# An antibody Fv against a helical face of a plasmid stabilization system protein

A tyrosine stands out on the helical site this antibody covers, with a leucine and other tyrosines nearby and lysines toward the edges. The target is a plasmid stabilization system protein from Methylococcaceae. Every structure and every change in binding described here comes from computation, not experiment.

Target sequence: MKHYQIVILPDAEQDLEASYLYIKEDSPKNALNWYQEIYSKIQKLSSLPLRCPLAPENDYFEEEIRHLIVKNYRVLFTINNDMVYILHARHGHQQWIKPQPPTT

Starting design: VH: QVQLQQSGAELAKPGASVNLSCKASGYTNIFSLNHWVKQRPGQGLEWIGYIFIPIGVVSYNQQFKDKATLTADKSSSTAYMQLSRLTYEDSSVYYCARQDVRTDDEDDGIDVWGTGTTVTVSS VL: DVLMTQIPLSLPVSLGDQASISCRSSQNLEDLDGPAYLEWYLQKPGQSPKLLIYKASNRASGVPDRFSGSGSGTDFTLKISRVEAEDLGVYYCFQGLYLPYTFGSGTKLEIK

A model of the two together, with the target as the first chain:
């Protein structure tokens, strides 16, 4: 079975930080537990990431974007070679990510 | 065995800044909090804040928000606290301490403490 | 901020006595159906604080069984069944549920 390397990109890091801070406002303990759970689930994408379904955002992008659902959060990712790139982690009620110009 | 080694004593003038360091050895659990605690001579303990190591986000006690700046460098396993605009009331021992926050661990308190760094503010 | 009130502030004892220290919080320290996030620390003269009890009643690793914690909600107690010389120092309760985290004012355990 193929093993993938996980790379959490800057936008996803910012999303994780924002979500952590949001949860912490109500419960610092729940924020810590949430981070451990979502991080663990993300790391499990190192095996069988293709089992995750295509995300609705695929209609807006050329890449195959998949998502992993952890509680009420959607983790958006794409696969390239031996790498799983974590693009975003968004709350389930947030609007779908729309295309924006590449910054490189 | 996890140990925390704190930087040496600081002597500073009012209005200056000092930088304190806290190096962890013997442990690498990323799900941890690095706390800082103040103790004035002969007085009790005051919680300054912590940094959550995996994401580097700080939670401050409001009393210290404009006094202390907490950072960490994961590559060197070192936490830092800068104290700015020092006054005589900042003369204290400052402890760093580590808390393991894994949900499956029975030891869930602040179980590893540094030896403290004495800061003396004097004219 | 959660206020942590310790009683007494000073507790003179003879070696071998039982000692009892009270801590009251201004807010309930139980998170939903979870444990109380109340800890006890001992600071011996010239030393760093050392964790004794976490989650109100669990002894930390290496802590002798003469130390016991109890209580729930807002009222907590630390008991030492037979005080030894190494137990002397200042005891602090601490709440780790609500930010900012807060310590009690301390109880000095000292020889009569």
């Amino acid at each position: 079975m193929k093993h993938y390397q996980i790379v959490i990109l800057p936008d996803a890091e910012q999303d994780l930080e924002a979500s952590y801070l949001y949860i912490k406002e109500d419960s610092p303990k729940n924020a810590l537990n949430w981070y451990q759970e979502i991080y663990s689930k993300i790391q499990k994408l190192s095996s069988l990431p293709l089992r995750c379904p295509l995300a609705p955002e695929n209609d807006y992008f050329e890449e195959e974007i998949r998502h992993l659902i952890v509680k009420n959060y959607r983790v958006l990712f794409t696969i390239n070679n031996d790498m799983v790139y974590i693009l975003h982690a968004r709350h389930g009620h947030q609007q779908w990510i729309k295309p924006q110009p590449p910054t490189t | 065995q996890v140990q925390l080694q704190q930087s040496g004593a600081e002597l500073a003038k009012p209005g200056a800044s000092v930088n304190l360091s806290c190096k962890a050895s013997g442990y690498t659990n990323i799900f941890s909090l690095n706390h800082w605690v103040k103790q004035r001579p002969g007085q009790g303990l005051e919680w300054i804040g912590y940094i959550f190591i995996p994401i580097g986000v700080v939670s401050y006690n409001q009393q210290f928000k404009d006094k202390a700046t907490l950072t960490a460098d994961k590559s060197s396993s070192t936490a830092y606290m800068q104290l700015s605009r020092l006054t005589y009331e900042d003369s204290s021992v400052y402890y760093c301490a580590r808390q393991d926050v894994r949900t499956d661990d029975e030891d869930d308190g602040i179980d590893v403490w540094g030896t403290g760094t004495t800061v003396t503010v004097s004219s | 901020d959660v206020l942590m009130t310790q009683i007494p502030l000073s507790l003179p004892v003879s070696l071998g006595d039982q000692a009892s220290i009270s801590c009251r919080s201004s807010q309930n320290l139980e998170d939903l159906d979870g444990p109380a996030y109340l800890e006890w620390y001992l600071q011996k003269p010239g030393q760093s604080p050392k964790l004794l009890i976490y989650k109100a009643s669990n002894r930390a690793s290496g802590v002798p069984d003469r130390f016991s914690g109890s209580g729930s909600g807002t009222d907590f107690t630390l008991k030492i069944s037979r005080v030894e010389a190494e137990d002397l120092g200042v005891y602090y309760c601490f709440q780790g549920l609500y930010l900012p985290y807060t310590f009690g004012s301390g109880t000095k355990l000292e020889i009569k």

Numbering runs sequentially along each chain. Antibody residues are marked VH or VL, and unmarked ones belong to the target. At the start, VH covers that tyrosine, Tyr35, along with Tyr20, Leu32 and Tyr39, while VL meets Lys24, Pro28 and Lys29.

## Around Tyr35 and Lys29

Trial 1 is VH P54L + VL L97I. VH Pro54, in CDR-H2, rests against Tyr35, and VL Leu97, in CDR-L3, grazes Pro28 and Lys29. Predicted affinity is lower, so the starting design remains the running best. The variant cannot be placed reliably on the target, and neither edit can be singled out.

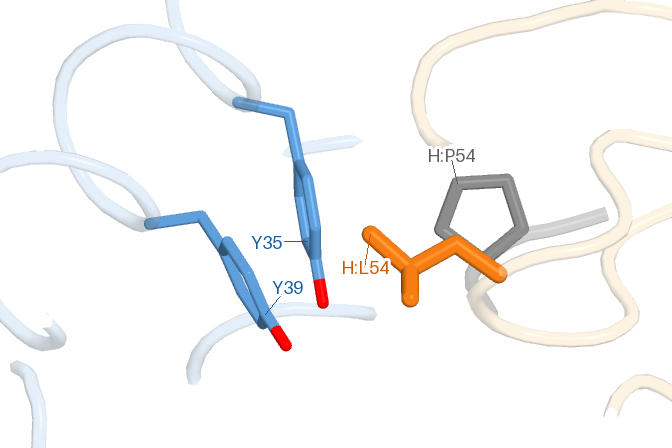
VH P54L beside Tyr35 and Tyr39, with the old side chain gray, the new one orange and target residues blue. Dashes in these pictures mark polar contacts in a single prediction; the description keeps to bonds found in a majority of the models.

Trial 2, VH D108N, removes the charge from a CDR-H3 aspartate that has no lasting contact with the target. The edit is predicted to be harmless, but brings no gain and is not kept. The asparagine makes no stable contact either, which suggests that this charge matters little.

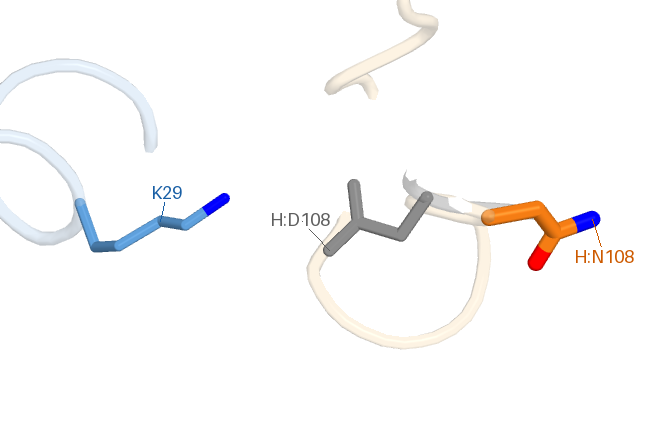
VH D108N, shown with Lys29.

Trial 3 is VL G96Q, at a CDR-L3 glycine that only brushes Lys29. Predicted affinity is higher, and this becomes the running best. The glutamine lies against Lys29 and hydrogen-bonds to it. Lysine offers both a hydrocarbon stem and a hydrogen-bonding tip, and glutamine probably has the reach to use them, which glycine lacks.

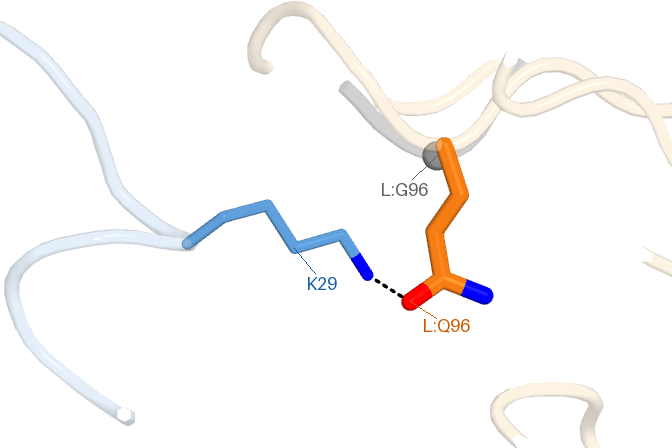
VL G96Q next to Lys29.

## CDR-H2 and the aromatic patch

Trial 4, VH F52L, changes a CDR-H2 phenylalanine nestled among Tyr20, Leu32 and Tyr35. Predicted affinity is far lower, and the edit is dropped. No dependable model of the new contacts emerges. Leucine is still hydrophobic, so the likely requirement is the size and flat shape of the phenyl ring.

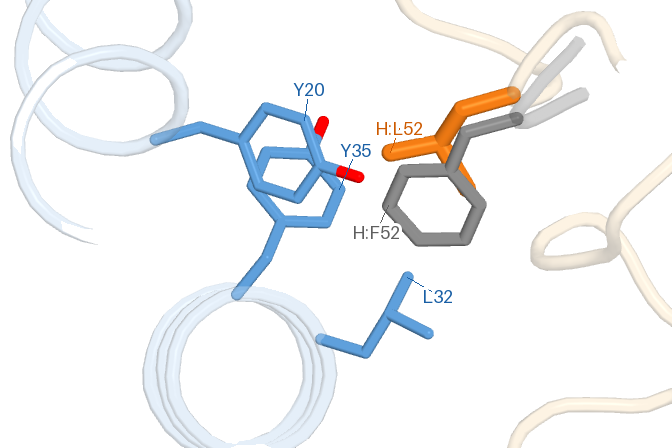
VH F52L among Tyr20, Leu32 and Tyr35.

Trial 5 returns to the proline against Tyr35 with VH P54K. This is predicted to be harmful, so the proline stays. The lysine touches Tyr35 and Tyr39, and VH Asp107 gains a salt bridge to Lys29, while VH Ile30 loses contact with Tyr39. Proline may hold CDR-H2 in a useful shape, which would also fit the leucine variant in trial 1.

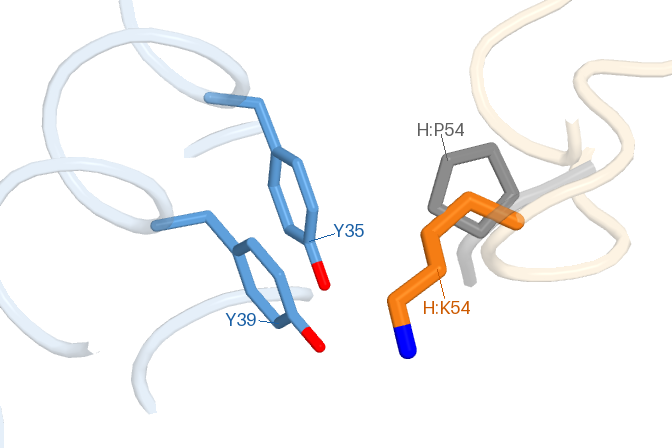
VH P54K beside Tyr35 and Tyr39.

## The Lys29 edge

Trial 6 is VL Y37E, replacing a CDR-L1 tyrosine that leans on Lys29. Predicted affinity comes out lower, and the running best stands. The glutamate does form a salt bridge with Lys29, but VL Gln96 loses its hydrogen bond there, and the positive VL Lys55 ends up near the target lysine. The new ion pair probably cannot repay those costs and the loss of the ring.

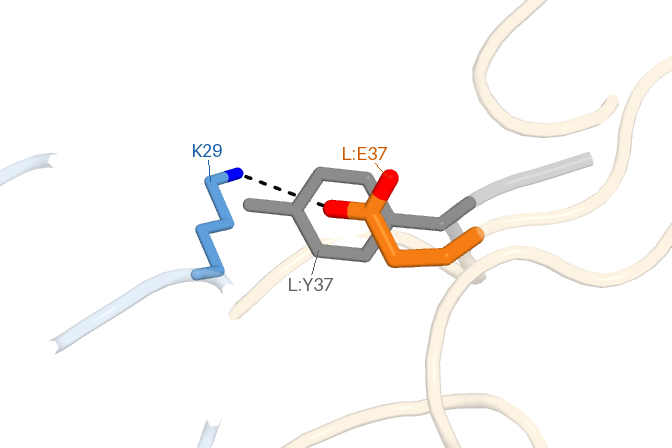
VL Y37E next to Lys29.

## The loops around Tyr35 and Gln36

Trial 7 combines VH I55V + VH R102T. The CDR-H2 isoleucine sits against Tyr20 and Tyr35, while the CDR-H3 arginine just reaches Gln36. The pair is predicted to be very harmful and is discarded. The complex is too uncertain to read contacts from. A shorter side chain might leave a gap by the tyrosines, but losing the arginine could matter too.

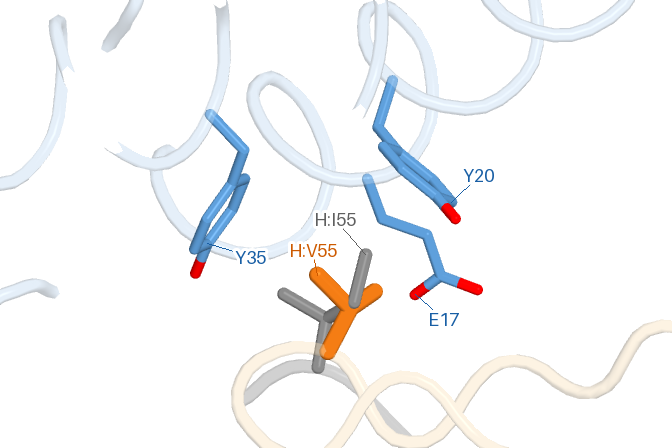
VH I55V with Glu17, Tyr20 and Tyr35.

In trial 8, VH F31M replaces a CDR-H1 ring lying across Tyr35, Gln36 and Tyr39. The edit is predicted to be helpful and joins the running best. Methionine touches the same residues, and the backbone hydrogen bonds linking VH Val101 and VH Thr103 to Gln36 disappear. The contacts do not explain the gain, though a flexible chain may settle more easily against the helix.

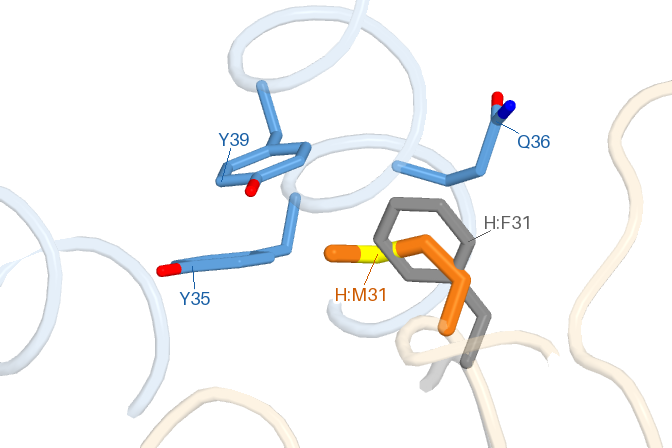
VH F31M against Tyr35, Gln36 and Tyr39.

Trial 9 is VH I30L + VH F52W. The CDR-H1 isoleucine now only skims Tyr39, whereas the phenylalanine contacts Tyr20, Leu32 and Tyr35. Predicted affinity is much lower, and both edits are dropped. There is no trustworthy placement to inspect. Taken with trial 4, this suggests a snug space where tryptophan is too large and leucine too small, although VH I30L may contribute.

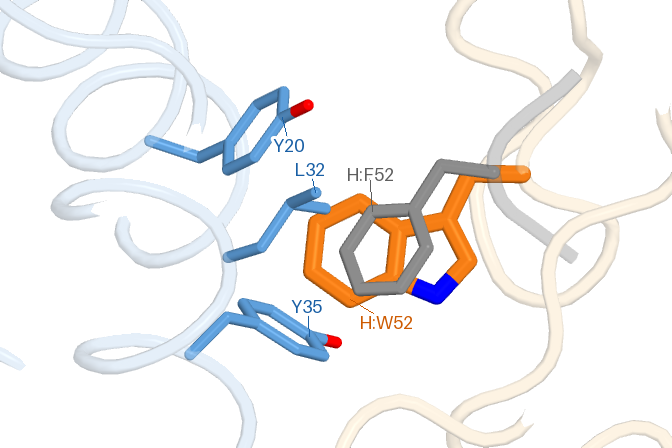
VH F52W among Tyr20, Leu32 and Tyr35.

## CDR-L1 and the surface from Lys24 to Leu32

Trial 10, VL D33Y, changes a CDR-L1 aspartate with no persistent target contact. Predicted affinity is about the same, and the aspartate is retained. The tyrosine finds no steady partner either, so its ring presumably adds no useful packing.

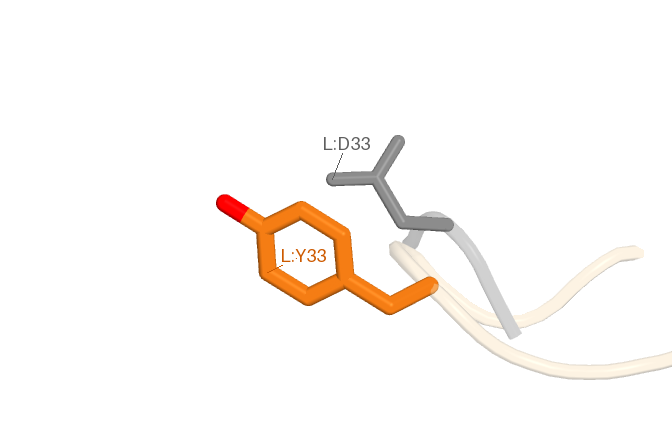
VL D33Y, with no target residue near enough to draw.

Trial 11 pairs VH S59E + VH V101W. The CDR-H2 serine hydrogen-bonds to Lys24, and the CDR-H3 valine touches Leu32. Together the edits are predicted to be harmful, and neither is carried forward. Yet the glutamate lies against Lys24 and forms a salt bridge, while the tryptophan spans Leu32, Asn33 and Gln36 and hydrogen-bonds to Asn33. These contacts do not account for the loss. Crowding by the ring and the cost of stripping water from the carboxylate are both possible.

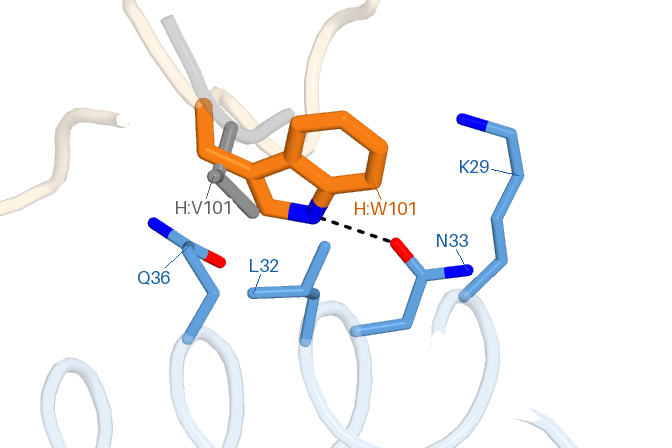
VH V101W with Lys29, Leu32, Asn33 and Gln36.

Trial 12 is VH V57D + VH V101M. The first valine, in CDR-H2, contacts Glu17 and Tyr20, and the second is again the one on Leu32. Predicted affinity is higher, so both edits enter the running best.

The aspartate lies against Tyr20 and Lys24, with a hydrogen bond to the former and a salt bridge to the latter. The methionine keeps Leu32 and extends to Gln36. Nearby, VH Tyr50 picks up Leu32 and VH Ile55 picks up Glu17. Better polar pairing and broader packing are both plausible causes, and no variant separates them.

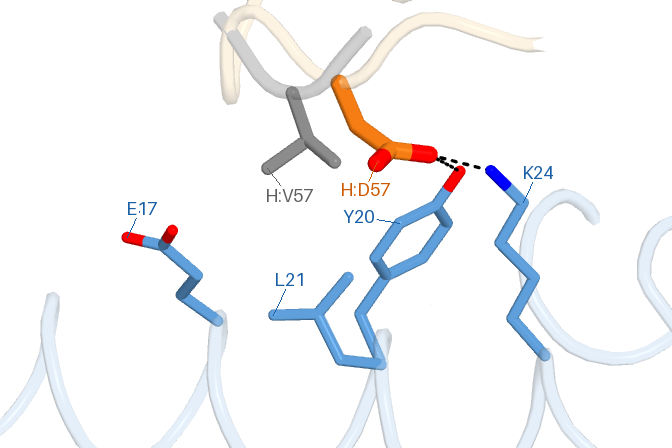
VH V57D with Glu17, Tyr20, Leu21 and Lys24.

Trial 13 repeats VL D33Y on the new running best, where the aspartate still lacks a regular target contact. Once more it is predicted to be harmless and is left out. The tyrosine remains unengaged, as expected for a position outside the interface.

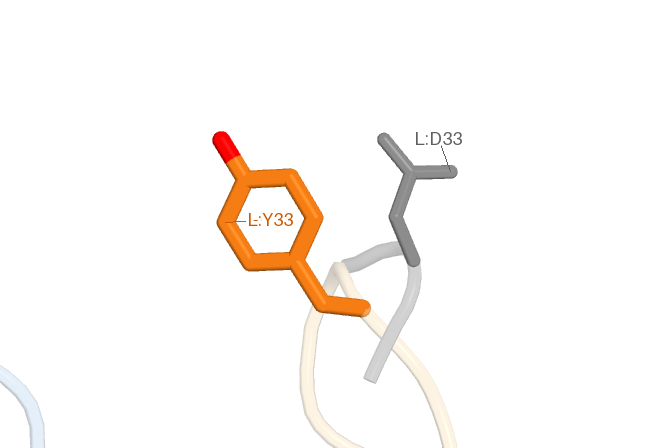
VL D33Y, again with no target residue within drawing range.

## Along the helix from Pro28 to Ser40

Trial 14 makes VH T103D + VH D108N in CDR-H3. The threonine lightly touches Gln36 and Ser40, and VH Asp108 has no settled target partner. Predicted affinity hardly moves, so the running best is unchanged. VH Asp103 hydrogen-bonds to Ser40, and VH Asn108 stays unengaged. A bond at the rim may do little more than replace one with water.

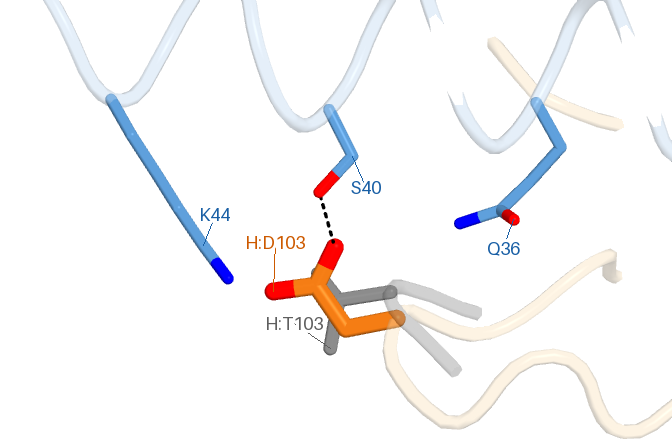
VH T103D near Gln36, Ser40 and Lys44.

Trial 15 is VH M31F + VL L99V. The methionine lies over Tyr35, Gln36 and Tyr39, and the CDR-L3 leucine meets Pro28. The result is a far lower predicted affinity, and the pair is rejected. Both replacements keep the same partners, so the contacts offer no explanation. Trial 8 suggests that restoring phenylalanine costs something. The shorter valine may also fit Pro28 less closely, but it is never tried alone.

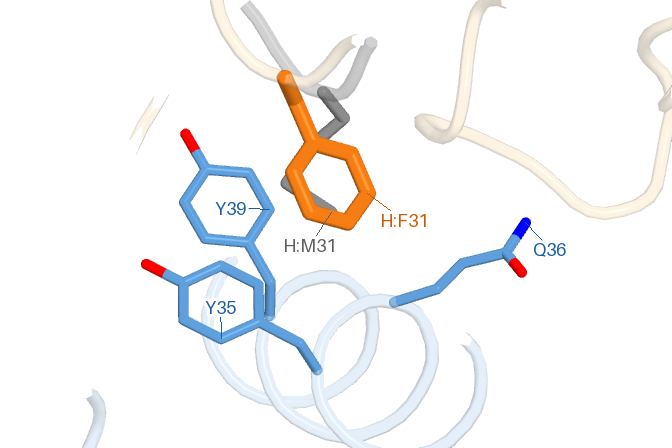
VH M31F against Tyr35, Gln36 and Tyr39.

Trial 16, VH T103R, revisits the threonine at the fringe of Gln36 and Ser40. It is predicted to be neutral and is not adopted. The arginine rests on Ser40 but brings its positive charge near Lys44, and VH Tyr50 loses Leu32. These effects may cancel, or, given the similar result with aspartate, the position may simply be tolerant.

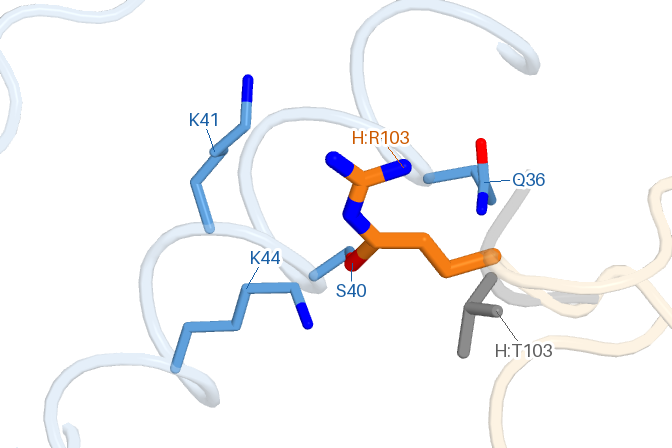
VH T103R near Gln36, Ser40, Lys41 and Lys44.

## The whole interface

The overall best is the design from trial 12, carrying VH F31M + VH V57D + VH V101M + VL G96Q. Its predicted affinity is far higher than that of the start, and its interface is modelled with confidence.

Final design: VH: QVQLQQSGAELAKPGASVNLSCKASGYTNIMSLNHWVKQRPGQGLEWIGYIFIPIGDVSYNQQFKDKATLTADKSSSTAYMQLSRLTYEDSSVYYCARQDMRTDDEDDGIDVWGTGTTVTVSS VL: DVLMTQIPLSLPVSLGDQASISCRSSQNLEDLDGPAYLEWYLQKPGQSPKLLIYKASNRASGVPDRFSGSGSGTDFTLKISRVEAEDLGVYYCFQQLYLPYTFGSGTKLEIK

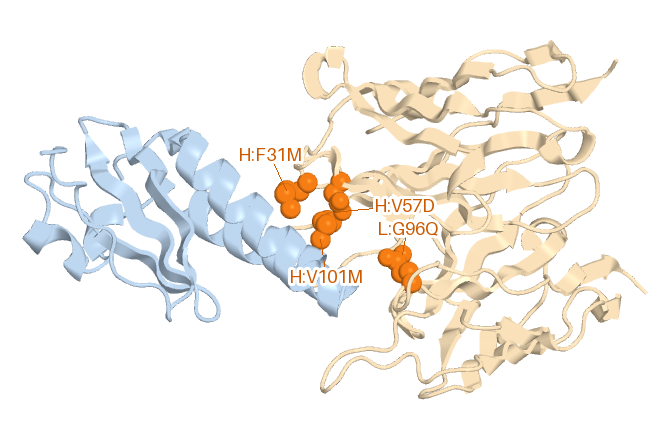
The final complex, with the target pale blue, the binder pale orange and side chains that differ from the start as orange spheres.

The predictions favor a closely fitted hydrophobic center over Tyr20, Leu32 and Tyr35. VH Phe52 has the clearest support, followed by VH Pro54, while the case for VH Ile55 rests on a paired edit. VH Leu33 and VH Tyr50 help cover Leu32. Toward Gln36, methionine is favored at VH 31 and possibly at VH 101.

At the edges, the predictions favor VL Gln96 and the ring of VL Tyr37 on Lys29. With less certainty, they favor VH Asp57 between Tyr20 and Lys24, the small VH Ser59 beside it, and VL Leu99 on Pro28.

They argue against resizing the central phenylalanine, replacing the proline, or assuming that any acid beside a lysine helps, since both glutamate variants form salt bridges and still have lower predicted affinity. The edits tried at VH 103, VH 108 and VL 33 are predicted to offer little.